# A nanobody against H2HPP isomerase

A proline in a loop of H2HPP isomerase, from Nitrososphaerota, lies against both CDR1 and CDR3 of the starting nanobody. All structures here are models, and the binding outcomes are predicted from them rather than measured.

Target sequence: MQIWINRVWDELFPGVYRSILAHNPSTMLMLVRMLPGAVVPRHNHPHLQAGIVLRGSLLFKTERSERVLREGDSYLIDPWEQHEVINMGTEEALALDIFNPAREDYAKAARKPDLVL

Starting nanobody: QVQLVESGGGSVQAGGSLRLSCAASGNTSRVYVMGWFRQAPGKEREGVAALLTVGGGTYYADSVKGRFTVSLDNAKNTVYLQMNSLKPEDTALYYCAAGRVGNVFRLFEPDTYKYWGQGTQVTVSA

Numbering is sequential along each chain and follows no antibody scheme. Residues belong to the binder unless marked as the target's. Each design is made from the parent sequence, the best so far, and compared with it.

## CDR1 and the target's P14

Design 1 makes the substitution Y32->D in CDR1, where the tyrosine packs on that proline, target P14. Carrying it, the binder is predicted to be greatly impaired in binding, and the parent stays. No reliable pose emerges. Aromatic rings stack well on proline, and a short, charged aspartate probably cannot replace that contact.

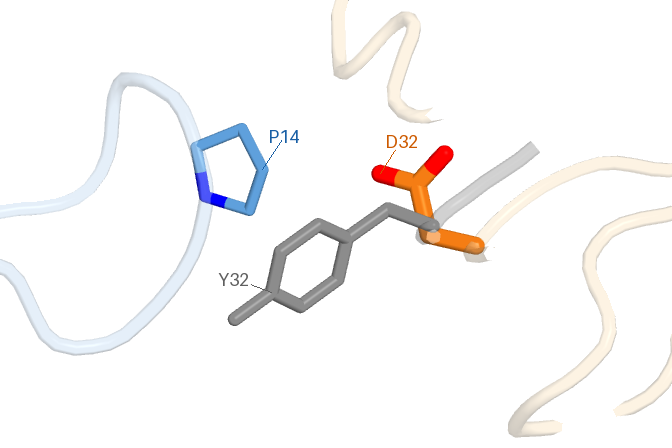
Y32->D beside target P14, with the old side chain in gray, the new one in orange and target residues in blue. Dashes in these pictures mark polar contacts in a single prediction; the text follows the consensus of the predictions, so the two can differ.

Design 2 combines Y32->L, L52->M and V104->I. Y32 rests on target P14, L52 in CDR2 on target V39, and V104 in CDR3 forms a backbone hydrogen bond with target G37. In short, the prediction is far worse. The complex is too uncertain to read. All the new side chains are hydrophobic, so shape may matter as well as greasiness.

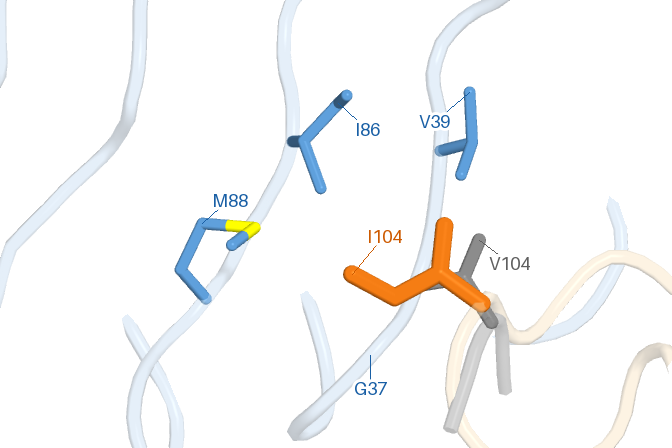
V104->I with target G37, V39, I86 and M88.

## CDR3 at the target's P36 and G37

Design 3 tries N103->S. The asparagine hydrogen-bonds to the backbone of target P36 and lies against target G37. The substitution improves predicted affinity and enters the parent sequence. Serine keeps the same contacts, so they do not explain the gain, though a smaller hydrogen-bond donor may fit more easily against this backbone.

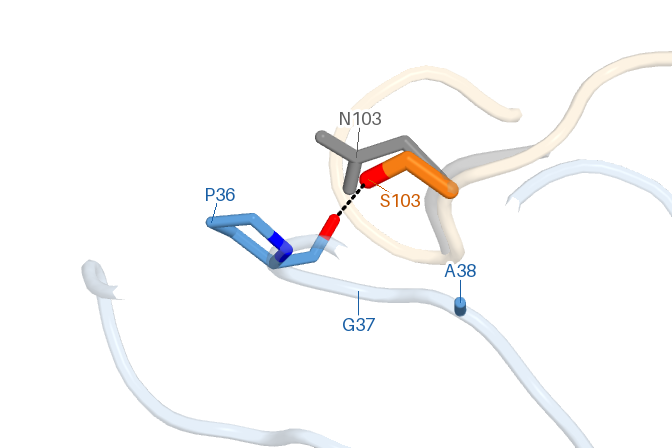
N103->S with target P36, G37 and A38.

Design 4 has V54->L, S103->Q and F105->N. V54 sits on target P41, S103 bonds to the backbone of target P36, and F105 covers target P36, G37 and M88. With these, modeled binding is badly impaired relative to the parent, and the binder has no dependable placement. Putting a small amide on the nonpolar patch under F105 is one plausible cause.

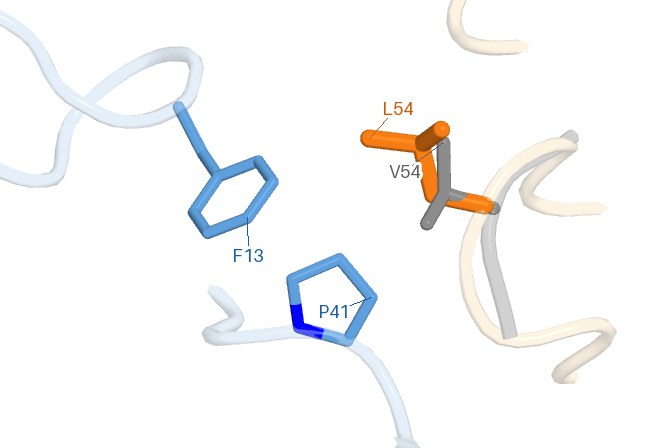
V54->L with target F13 and P41, the variant overlaid on the parent's pose.

## CDR2 and CDR3 around the target's V39 and P41

Design 5 brings together L52->N, G55->Y and S103->T. L52 contacts target V39, G55 grazes target P41 and R42, and S103 bonds to the backbone of target P36. The computed verdict is much worse, with no trustworthy pose. Asparagine is a poor partner for valine, and tyrosine may crowd the space around G55, but neither effect is isolated.

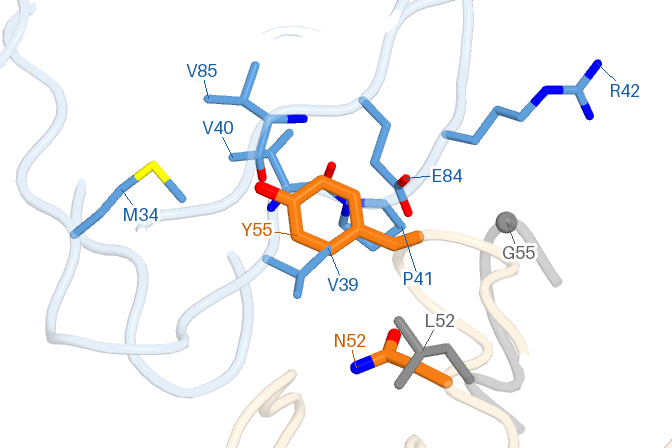
G55->Y and L52->N, overlaid on the parent's pose, with target residues including V39, P41, R42 and E84.

Design 6 tests G57->R, V101->T and S103->N. G57 has no lasting target contact, V101 only brushes target P14, and S103 lies at target P36 and G37. The set sharply weakens predicted affinity, and the model finds no convincing complex. Asparagine at 103 binds in the starting model, so the reversion alone seems unlikely to account for this.

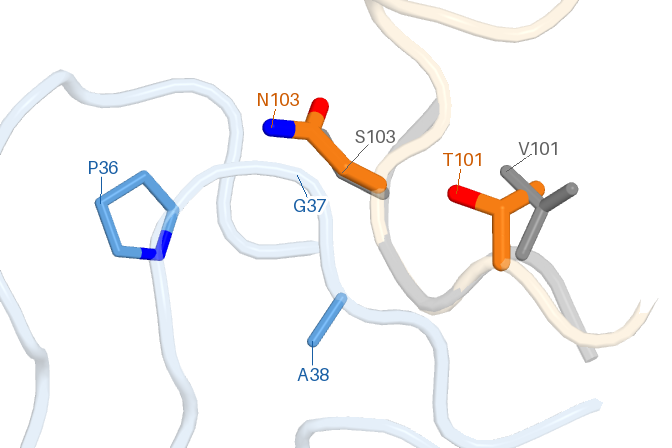
S103->N and V101->T with target P36, G37 and A38.

Design 7 carries G102->W, V104->N and F105->L. G102 skims target P14, G15 and P36 to A38. V104 packs on target G37 and I86, and F105 on target P36, G37 and M88. This binder is expected to be severely impaired in binding. Its pose is unresolved. Tryptophan may be too bulky, or the other substitutions may strip away too much nonpolar contact.

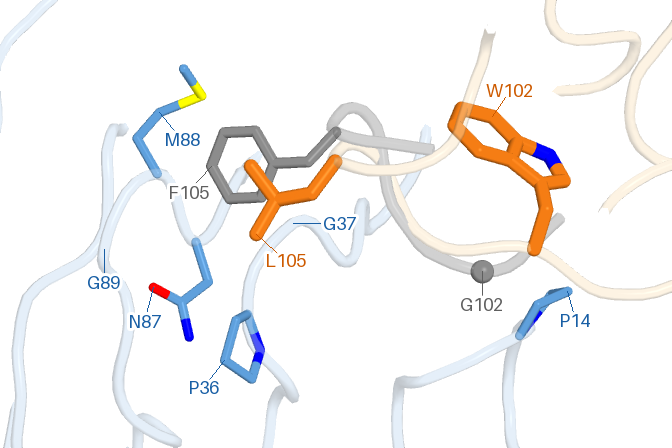
G102->W and F105->L, overlaid on the parent's pose, with target residues including P14, P36, G37 and M88.

Design 8 introduces V54->P, G57->T and G102->L. V54 packs on target P41, G57 holds no steady contact, and G102 passes lightly over target P14 and the stretch around G37. In a word, the prediction is better, and all three substitutions join the parent sequence.

P54 stays on target P41, T57 hydrogen-bonds to and packs against target E84, and L102 reaches target P14 and V39. Meanwhile R100 loses its salt bridge to target E11, and S103 eases off target G37. Replacing glycines with a hydroxyl for the carboxylate and a hydrocarbon for the nonpolar surface probably outweighs those losses, though no single substitution can be credited.

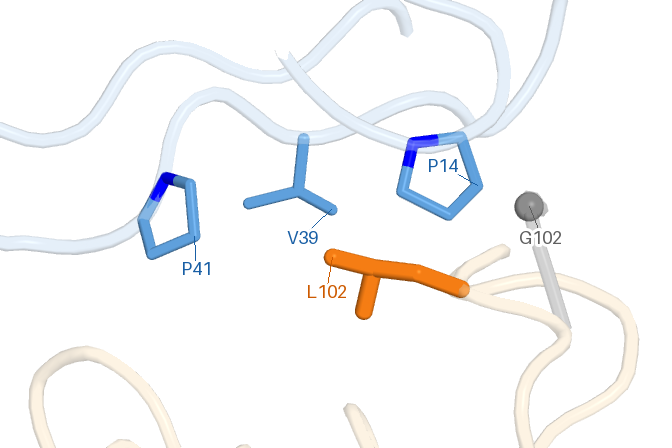
G102->L with target P14, V39 and P41.

## Backbone contacts at the target's R42 and G37

Design 9 makes Y32->V, G55->Q and V104->W. Y32 lies on target P14, the G55 backbone now hydrogen-bonds to target R42, and V104 pairs with the backbone of target G37 while touching target I86. These substitutions greatly weaken predicted affinity. No pose is credible. Larger side chains could disturb the close backbone approaches, and valine lacks the ring that covers the proline.

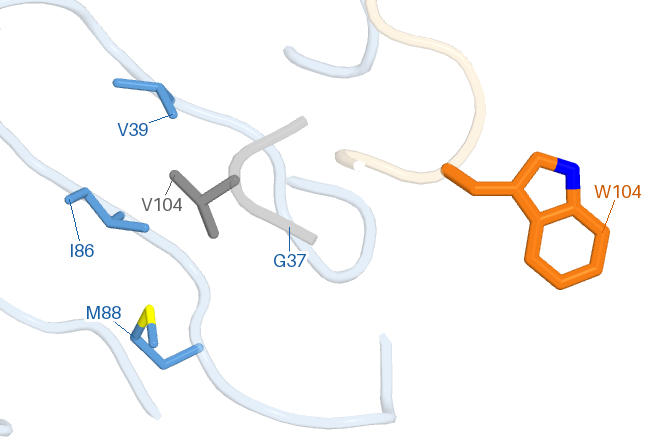
V104->W, overlaid on the parent's pose, with target G37, V39, I86 and M88.

## CDR3 and the target's M88 loop

Design 10 combines V101->T, S103->N and F105->E. V101 has no consistent contact, S103 is only just in reach of target P36 and G37, and F105 packs on both and on target M88. Carrying these, the binder is modeled as heavily impaired, without a settled pose. A carboxylate on that nonpolar patch is a likely liability.

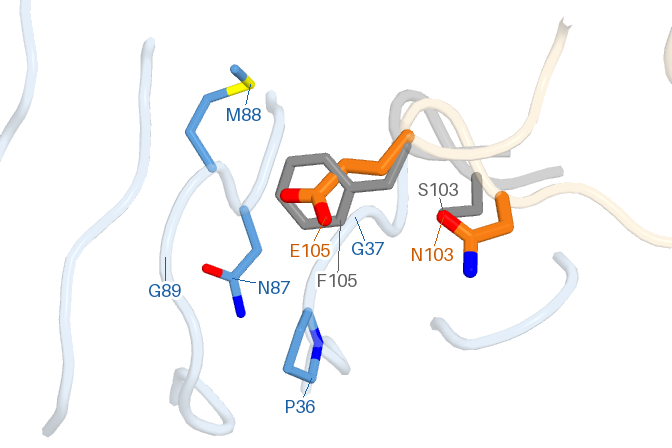
F105->E and S103->N, overlaid on the parent's pose, with target P36, G37 and N87 to G89.

Design 11 changes only F105->P, replacing the ring that spans target P36, G37 and M88. Summed up, the predicted result is far worse. P105 retains only target G37, and the side-chain packing of V104 shifts from target G37 toward M88. Proline is nonpolar but apparently too short to span the patch, and it may also bend the loop.

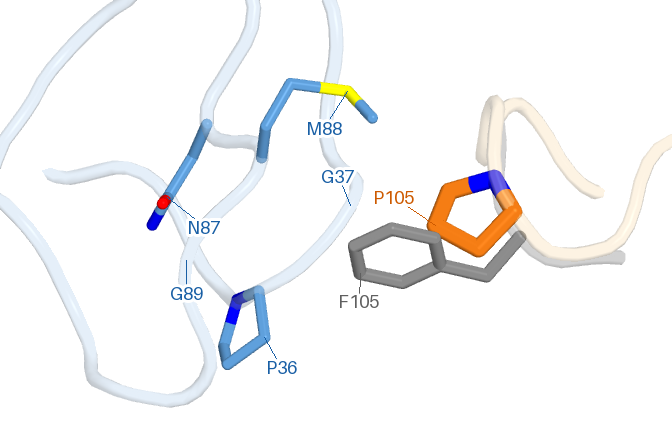
F105->P with target P36, G37 and N87 to G89.

Design 12 joins T57->S, S103->L and F105->P. T57 bonds to target E84, S103 grazes target P36 and G37, and F105 lies over them and target M88. The combination strongly weakens computed affinity, and the binder's position becomes uncertain. F105->P is costly by itself, so little can be inferred about the other substitutions.

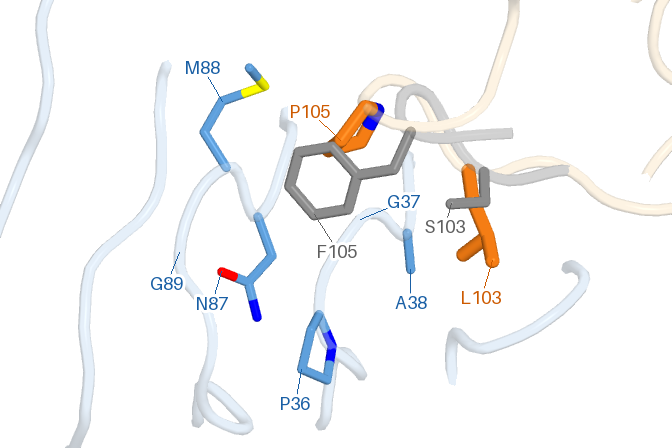
F105->P and S103->L with target P36 to A38 and N87 to G89.

Design 13 has T57->R, L102->G and F105->A. The old residues meet target E84, target P14 and V39, and the target M88 patch, respectively. Against the parent, predicted binding is greatly impaired, and no firm pose results. Arginine could in principle pair with the glutamate, but CDR3 probably gives up too much hydrophobic surface.

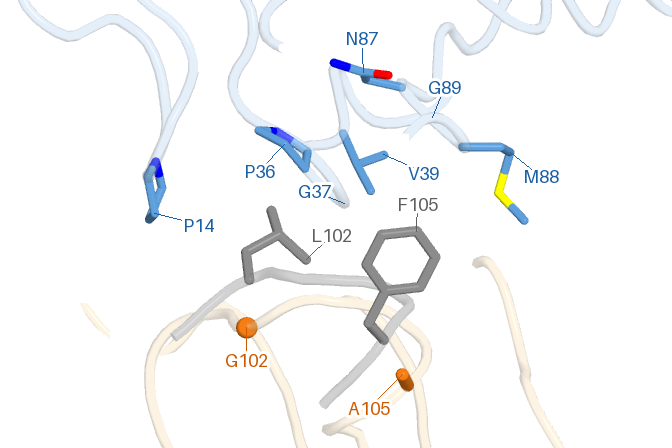
L102->G and F105->A, overlaid on the parent's pose, with target residues including P14, V39, G37 and M88.

## The surface between the target's P14 and E84

Design 14 tries Y32->W, L52->Y and G55->A. Y32 packs on target P14, L52 now only brushes target V39 and E84, and G55 bonds through its backbone to target R42. Put briefly, the prediction is much worse, with no interpretable complex. Every substitution adds bulk, which may prevent the loops from seating.

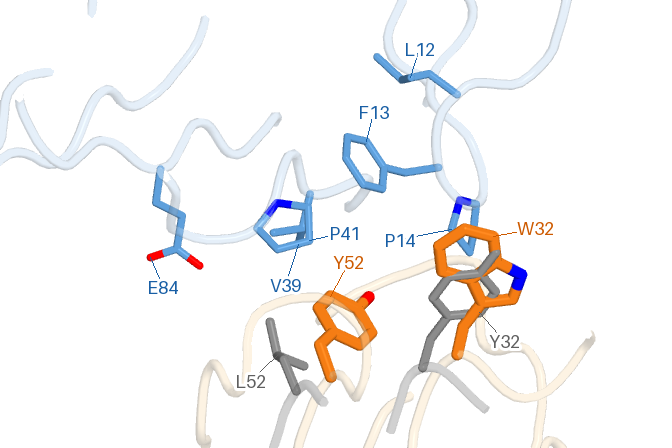
Y32->W and L52->Y with target residues including P14, V39, P41 and E84.

Design 15 makes G55->K, R100->L and L102->Y. G55 holds its backbone bond to target R42, R100 is in slight contact with target P14, and L102 packs on target P14 and V39. These weaken predicted affinity by a wide margin, leaving no reliable pose. Lysine brings a positive charge near the target's arginine, and tyrosine may overfill the leucine's space.

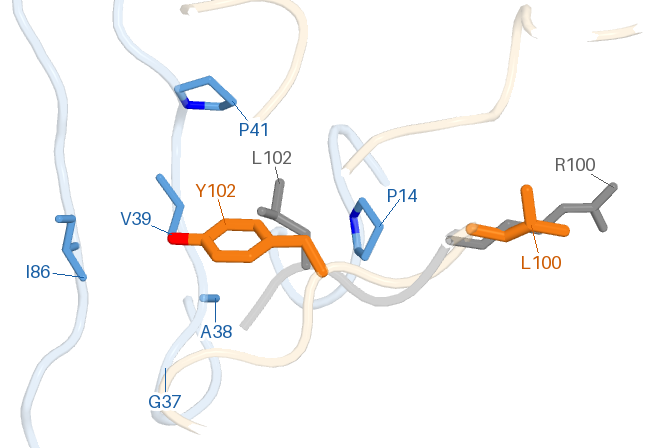
L102->Y and R100->L, overlaid on the parent's pose, with target residues including P14, V39 and P41.

## The whole interface

The best overall is design 8, carrying V54->P, G57->T, G102->L and N103->S. It is predicted to bind far better than the starting nanobody, with moderate confidence in the modeled interface.

Final sequence: QVQLVESGGGSVQAGGSLRLSCAASGNTSRVYVMGWFRQAPGKEREGVAALLTPGGTTYYADSVKGRFTVSLDNAKNTVYLQMNSLKPEDTALYYCAAGRVLSVFRLFEPDTYKYWGQGTQVTVSA

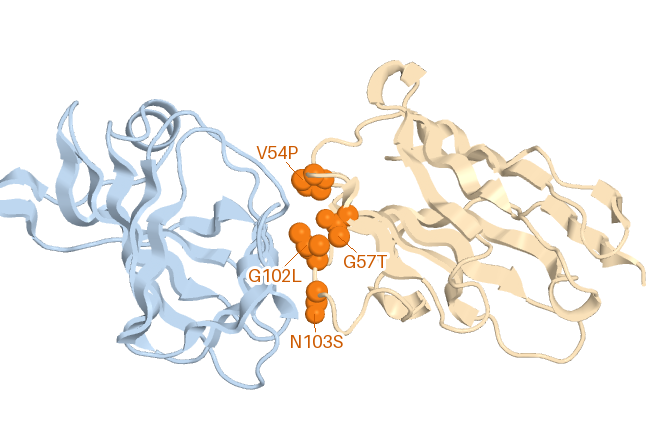
The final complex, with the target in pale blue, the binder in pale orange and side chains that differ from the start as orange spheres.

The predictions favor nonpolar cover for the target's prolines and nearby hydrophobic residues: Y32 on target P14, a medium aliphatic L102 across target P14 and V39, a compact P54 on target P41, V104 against target I86, and the F105 ring across target P36, G37 and M88. The preferred polar contacts are short ones, from T57 to target E84, from the G55 backbone to target R42, and from the V104 backbone to target G37. Serine is preferred to asparagine at 103, and the salt bridge to target E11 appears dispensable.

The clearest things to avoid are aspartate at 32 and proline at 105, each strongly disfavored by itself. The predictions also argue against other replacements at those positions, any side chain at 55, and large aromatics at 102 or 104, although that evidence comes only from combined substitutions.